# Designing a minibinder against profilin

The target is profilin from Rhabditomorpha: MSGWDAYINTITGASPAIKRAAIVDGTSGAVWARTQDANTFSATEAELKKFVSLFDNLSDVPAQGADLEDVHYIVPRTEENLIFGKKDKSGFFAAKTKSAVLIAVYEGENQVSAQVRASVEKLAKYLESIGY

The starting design is an 80-residue minibinder: QRKEYKISKKEYEKILNEEVEKLEKKYGNRKIVRYIVKNVLDVVLKAGEEPRKYLKFNMEDVYDFYVSSPDFEKEFEESQ

Folding the sequences together gives this model.
Amino acid sequence: MSGWDAYINTITGASPAIKRAAIVDGTSGAVWARTQDANTFSATEAELKKFVSLFDNLSDVPAQGADLEDVHYIVPRTEENLIFGKKDKSGFFAAKTKSAVLIAVYEGENQVSAQVRASVEKLAKYLESIGY
Amino acid sequence: QRKEYKISKKEYEKILNEEVEKLEKKYGNRKIVRYIVKNVLDVVLKAGEEPRKYLKFNMEDVYDFYVSSPDFEKEFEESQ
């Protein structure tokens, strides 16, 4: 298990609502780690390259939405280094660090999104504190 | 590239007011609720998504994201 795989477990362990997660290169979208097996995060590197580029102009993101795993999400608003997308009962939070983007895809009823956001933001702050 | 989801002004106001009533019962502060619902409804329509389905499934998560934002209070006050 790589060190990056351990961080995936930290994200998914924060809530049973988190179904898939990935840590990807903040510029290229290359996958550093992701959930695999029964819960494989299936976004392609081409899709991820486009996805991470959304952080280059956050003010335009609500007009575009975001695509992950061939699902189009509406992005109702963005924050500095954070994109939140929703489609039906599914959603994602993506947090950008200096070097990476952390992605968590969740499903479920209301009230779980705060746990998902906290999971990715807490890890993003930690990774920045150690140089990523 | 996406075509907007078009509705009449009358249907827009109906959808907006219905969702505002629903969320005001849960969260209070009708002005804040209306601000959030209007912004979300406008984004949803511009993205070409059917608005009633989106609002039905997503507004608790979306509301929470708005009100937890560090800049939300300033943005809301400036919008008034």
């Amino acid at each position: 298990m790589s060190g990056w795989d351990a961080y995936i477990n930290t994200i998914t362990g924060a809530s049973p609502a988190i179904k898939r997660a990935a840590i990807v290169d903040g510029t290229s979208g290359a996958v550093w780690a992701r959930t695999q097996d029964a819960n494989t995060f299936s976004a392609t590197e081409a899709e991820l390259k486009k996805f991470v580029s959304l952080f280059d102009n956050l003010s335009d993101v609500p007009a575009q939405g975001a695509d992950l795993e061939d699902v189009h999400y509406i992005v109702p608003r963005t924050e500095e280094n954070l994109i939140f997308g929703k489609k039906d009962k599914s959603g994602f939070f993506a947090a950008k660090t200096k070097s990476a983007v952390l992605i968590a895809v969740y499903e479920g009823e209301n009230q779980v999104s705060a746990q998902v956001r906290a999971s990715v933001e807490k890890l993003a702050k930690y990774l920045e504190s150690i140089g990523y | 590239q996406r075509k907007e989801y078009k509705i009449s002004k009358k249907e827009y106001e109906k959808i907006l007011n219905e969702e505002v009533e629903k969320l005001e019962k849960k969260y209070g502060n009708r002005k804040i609720v209306r601000y959030i619902v209007k912004n979300v409804l406008d984004v949803v329509l511009k993205a070409g998504e059917e608005p009633r389905k989106y609002l039905k499934f997503n507004m608790e998560d979306v509301y929470d994201f708005y009100v937890s934002s560090p800049d939300f209070e300033k943005e809301f006050e400036e919008s008034q």

Let's look at the site. Profilin offers a patch of strands and loops, with nonpolar I74, P76, F84 and F93 set among charged R77, E79, K86 and D88, and a neighboring helix carrying S113 and R117. The binder meets it mainly with helices 2 and 3. Binder V44, A47 and Y54 gather around target I74, binder D61 pairs with target K86, and binder F65 lies against target F84 and F93.

All the structures we will see, and the effect of every substitution, are computed rather than measured.

## 1. Y66H

We begin in binder helix 3 with Y66H, which is predicted to be neutral. Tyrosine rests against target R77, and histidine does the same, so a smaller aromatic ring seems able to fill this role. We keep the starting design.

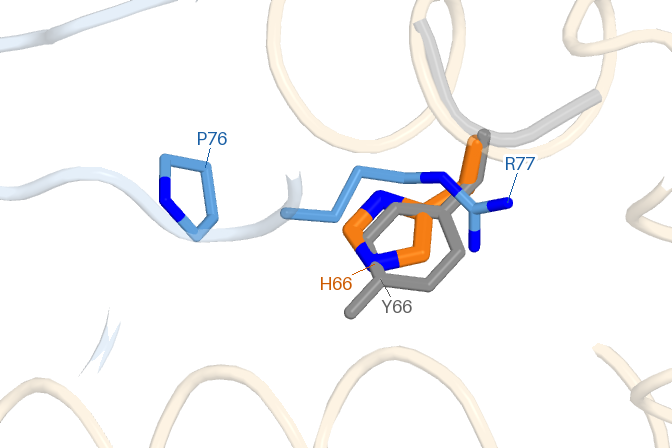
Y66H beside target P76 and R77, with the old side chain in gray, the new one in orange and target residues in blue. Only one of the repeated predictions is pictured each time, with dashes for its possible hydrogen bonds; the text goes by what most predictions agree on, which may be fewer bonds.

## 2. V40L and Y54W

This mutant combines V40L in helix 2 with Y54W in helix 3, and it is predicted to bind better. Valine only grazes target P76, whereas the longer leucine settles against it. Tryptophan keeps tyrosine's partners, target I74 and K86, but offers a broader ring. Elsewhere, binder E60 and D61 gain hydrogen bonds to the target's N110–Q111 loop, while binder K53 loses its salt bridge to target D88.

Fuller nonpolar packing is a plausible explanation, though we cannot divide the credit. Both substitutions go forward in the best design so far.

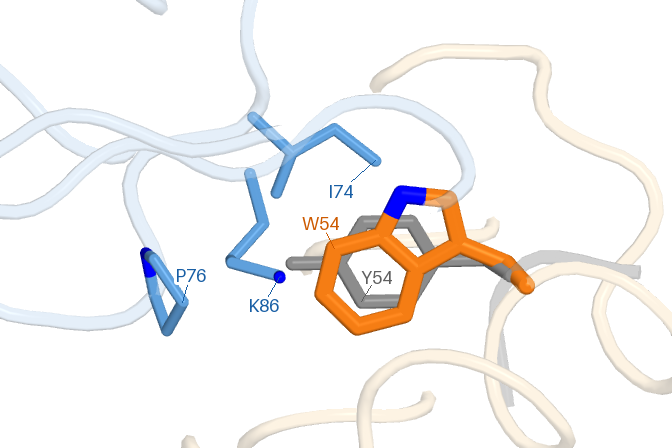
Y54W with target I74, P76 and K86.

## 3. Y66E

Back at binder position 66, Y66E is expected to reduce affinity. Glutamate stays against target R77 and even adds a salt bridge, so the contacts alone don't explain the loss. Since histidine is tolerated, perhaps a ring suits this arginine better than a charge that must shed water. Tyrosine stays.

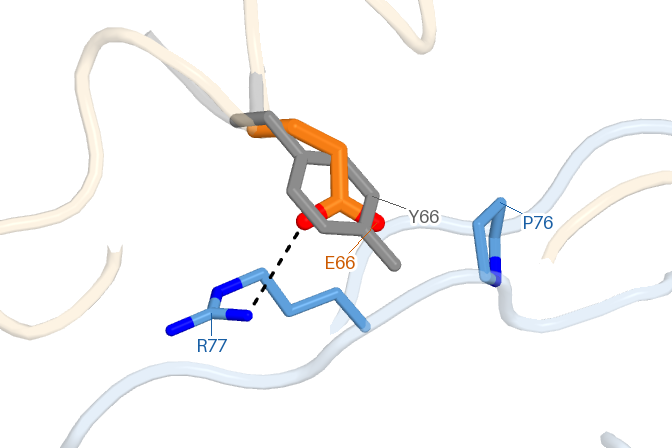
Y66E with target P76 and R77.

## 4. F65Y

With F65Y in helix 3, computed binding goes up. Phenylalanine touches target R77, E79, L82, F84, F93 and R117. Tyrosine keeps the packing against R77, F84 and F93, and makes hydrogen bonds to R77 and E79, while its backbone bonds to target S113. Binder Y27 also gains a hydrogen bond to target Q111.

This spot has a nonpolar floor and a charged rim, and a ring tipped with a hydroxyl may satisfy both. Y65 joins the best design so far.

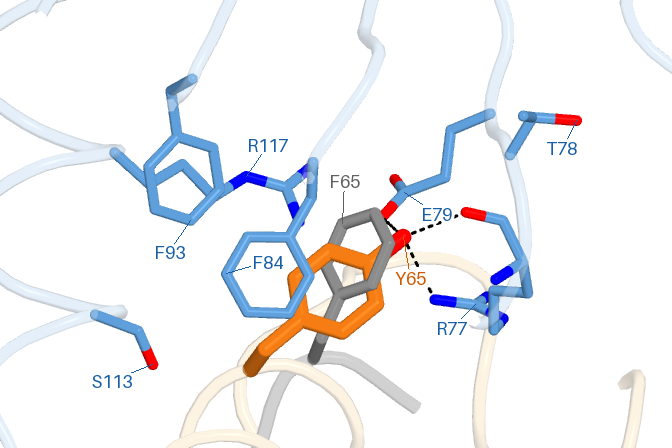
F65Y among target R77, T78, E79, F84, F93, S113 and R117.

## 5. V44W

In helix 2, V44W is predicted to impair binding. Tryptophan touches target I74, as valine does, but its neighbors pay a price: binder A47 loses I74, and binder W54 loses both I74 and target K86. Binder F57 picks up those two partners. The large ring probably crowds an already fitted cluster, and we keep valine.

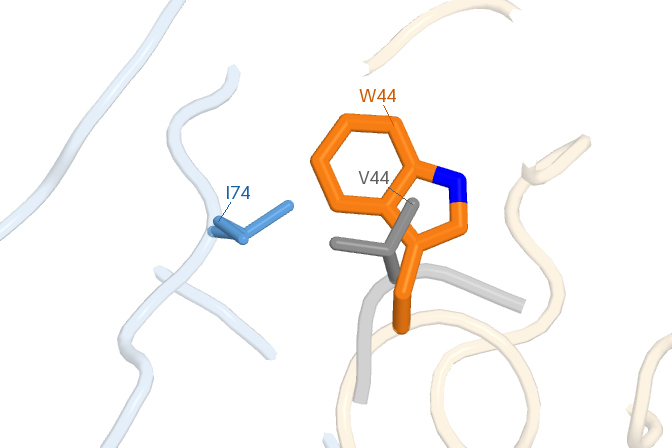
V44W beside target I74.

## 6. Y65W and E75Q

Next come Y65W and, in helix 4, E75Q. Together they are predicted to be strongly deleterious. Tryptophan still reaches target F84 and bonds to E79, but it loses F93 and the hydrogen bonds to R77 and S113, touching T78 and L82 instead. Glutamine reduces binder E75's salt bridge with target R77 to a hydrogen bond.

An ill-fitting ring, a lost charge or both could be responsible. Neither substitution is kept.

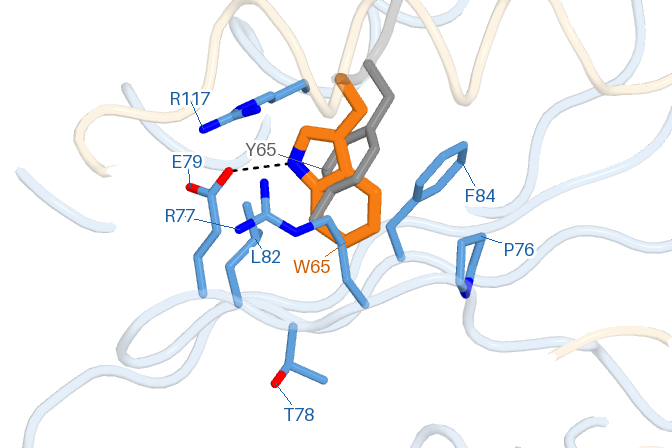
Y65W among target P76, R77, T78, E79, L82, F84 and R117.

## 7. F57E

F57E, in helix 3, leaves computed binding about where it is. Phenylalanine lies against target D88 and K89. Glutamate retains the K89 contact but brings a negative charge close to D88. The nearby lysine may offset that repulsion, and the ring appears dispensable. With nothing gained, F57 remains.

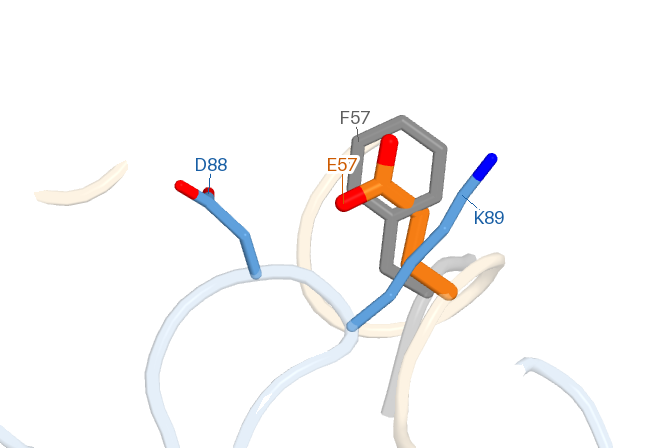
F57E with target D88 and K89.

## 8. V44I

The substitution V44I is predicted to be neutral. Isoleucine contacts target I74 just as valine does, and this time binder A47 and W54 keep their partners. There seems to be room for one extra carbon, though not for tryptophan's bulk. The best design so far is unchanged.

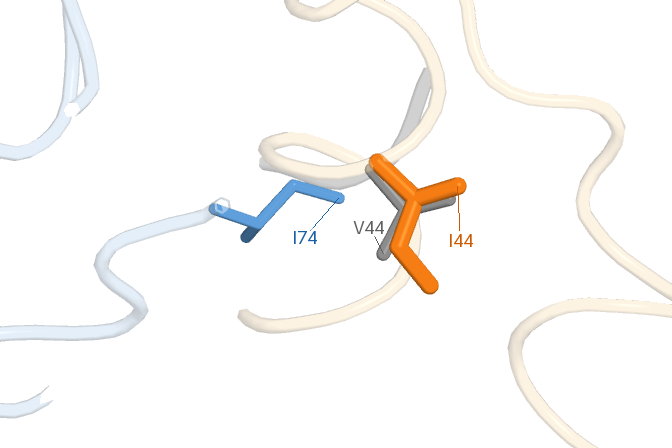
V44I beside target I74.

## 9. P51I and S69D

This mutant pairs P51I in helix 3 with S69D in the loop after that helix, and it is predicted to bind much worse. Binder position 51 has no lasting contact with the target in either form. Serine 69, however, makes hydrogen bonds to target R77, E79 and R117. Aspartate trades these for a salt bridge to R77 and sits near the like charge of E79. Binder Y65 also loses its bond to R77.

A disrupted polar network is a reasonable suspect, but removing the proline could also alter the binder's shape. We drop both.

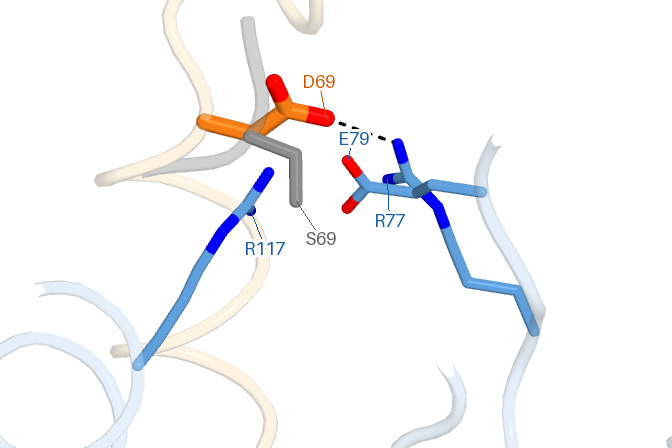
S69D with target R77, E79 and R117.

## 10. A47N

A47N, in helix 2, is expected to enhance affinity. Alanine simply touches target I74. Asparagine preserves that contact and adds hydrogen bonds to target H72 and the backbone of target P62. Nearby, binder V43 and K46 gain contacts with target P62 and A63, respectively.

A short amide can both donate and accept hydrogen bonds, which likely suits the polar edge of the I74 patch. N47 enters the best design so far.

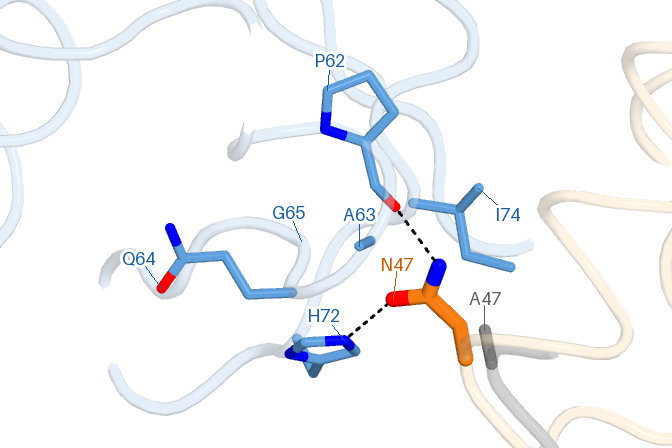
A47N among target P62, A63, Q64, G65, H72 and I74.

## 11. S69W

With S69W, computed binding goes down sharply. Serine's hydrogen bonds to target R77, E79 and R117 all disappear, leaving tryptophan merely resting on E79. Binder Y65 again loses its bond to R77. Because this substitution comes alone, it is clearer evidence that serine matters, probably because a small hydroxyl can fit between these charges. Serine stays.

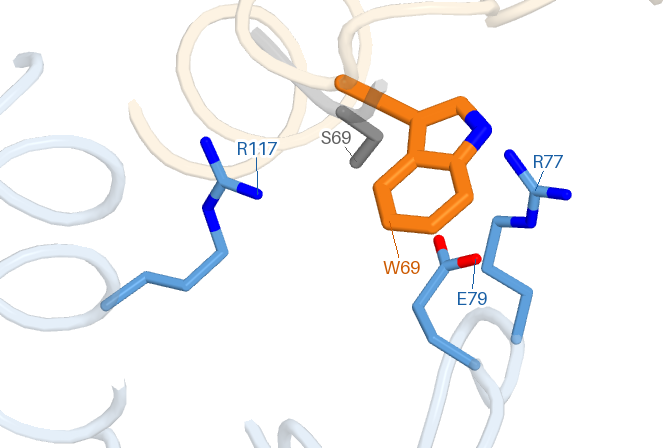
S69W with target R77, E79 and R117.

## 12. Y65F

The reversal Y65F is predicted to be deleterious. Phenylalanine packs broadly, including against target F84 and F93, but gives up the hydrogen bonds to target R77, E79 and S113. This agrees with mutant 4: if an aromatic ring sits against this charged rim, it seems to do better with a hydroxyl. We retain tyrosine.

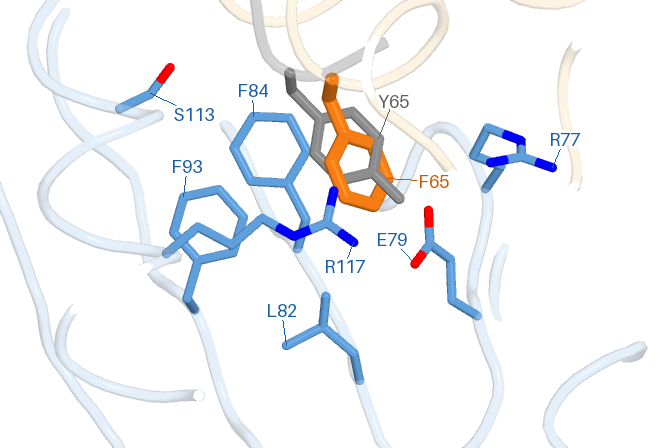
Y65F among target R77, E79, L82, F84, F93, S113 and R117.

## 13. E75D

Shortening an acid in helix 4, E75D is predicted to impair binding. Both side chains form a salt bridge with target R77, so the direct contact offers no explanation. Farther away, binder F57 and N58 lose touch with target D88, while binder Y66 gains target P76. The shorter reach may shift how the binder sits. Glutamate is kept.

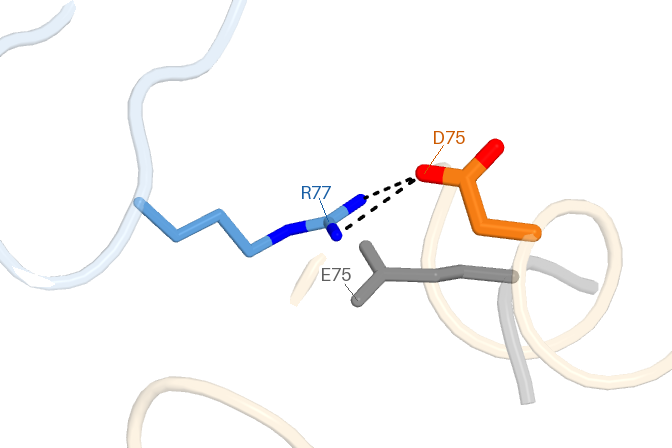
E75D beside target R77.

## 14. D64H and Y65D

Two neighbors in helix 3 change together, D64H and Y65D, and the mutant is predicted to bind worse. Binder D64 lies against target Q111 and bonds to the backbone of target A114, whereas histidine only brushes Q111. Aspartate at 65 forms salt bridges with target R77 and R117, but it approaches the negative E79 and loses F93, although it still touches F84.

Either the lost backbone bond or a charge on the nonpolar floor could outweigh the new salt bridges. Neither change goes forward.

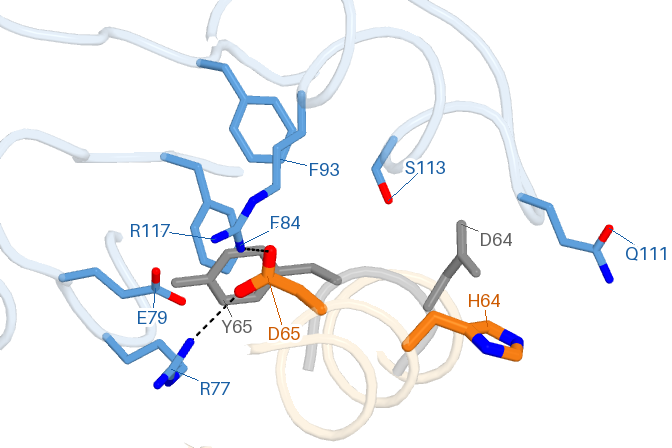
D64H and Y65D with target R77, E79, F84, F93, Q111, S113 and R117.

## 15. Y65M

For Y65M, the prediction is essentially no change in binding. Methionine makes none of tyrosine's hydrogen bonds, yet it packs against target F84, F93 and R117. So those bonds are not essential. Perhaps a flexible chain fits the nonpolar floor well enough to compensate, in a way rigid phenylalanine cannot. The best design so far keeps Y65.

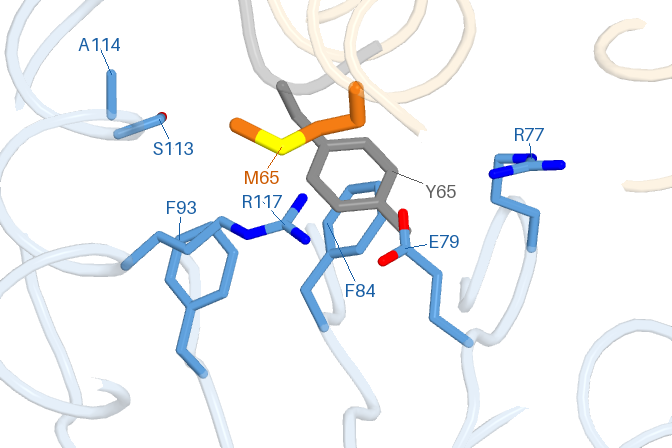
Y65M among target R77, E79, F84, F93, S113, A114 and R117.

## 16. V43I

In helix 2, V43I is expected to reduce affinity. Valine touches both target P62 and P76, but isoleucine holds only P62, and binder Y65 loses its hydrogen bond to target R77. The extra carbon may nudge the helix out of a close fit between the prolines. Valine stays.

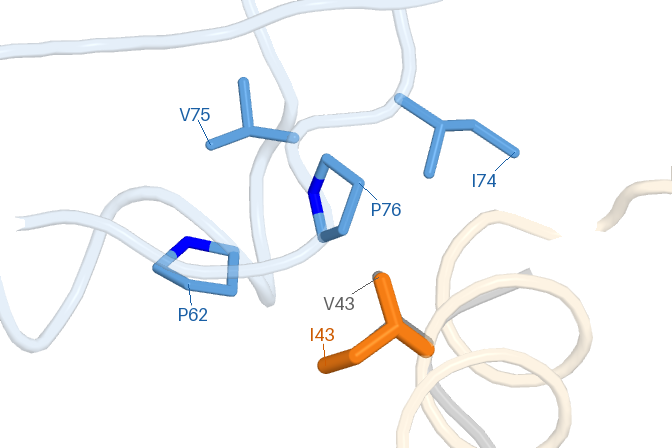
V43I with target P62, I74, V75 and P76.

## The final design and what profilin wants

The best design overall is mutant 10, carrying V40L, A47N, Y54W and F65Y. It is predicted to bind much better than the start, with a confidently modelled interface.

Its sequence is: QRKEYKISKKEYEKILNEEVEKLEKKYGNRKIVRYIVKNLLDVVLKNGEEPRKWLKFNMEDVYDYYVSSPDFEKEFEESQ

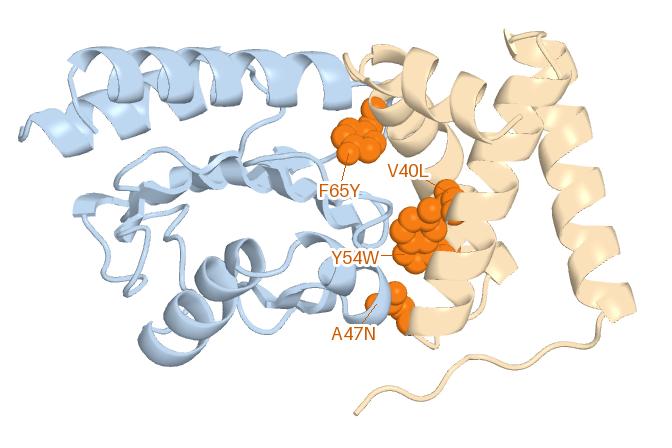
The final complex, with the target in pale blue, the binder in pale orange and side chains that differ from the start as orange spheres.

So what do the predictions favor? Around target P62, I74 and P76, they favor closely fitted nonpolar side chains: binder L40 and W54, tested only as a pair, valine at 43, and valine or isoleucine at 44. At the edge of that patch, an amide at binder 47 reaches target H72 and the P62 backbone.

Over target F84 and F93, they favor tyrosine at binder 65, with methionine about as good. Target R77, E79 and R117 are best served by a small hydroxyl at binder 69, with a ring at 66 and glutamate at 75 attending R77. Binder D61 ties together target K86, Y106 and S113, although no mutant tests it, while position 57 accepts either a ring or an acid.

The predictions argue against tryptophan at binder 44 or 69, extra bulk at 43, and a shorter acid at 75. Finally, be wary of adding acids simply because R77 is positive. Every mutant that creates a new salt bridge to it is predicted to bind worse, so on this surface fit appears to count for more than charge pairing alone.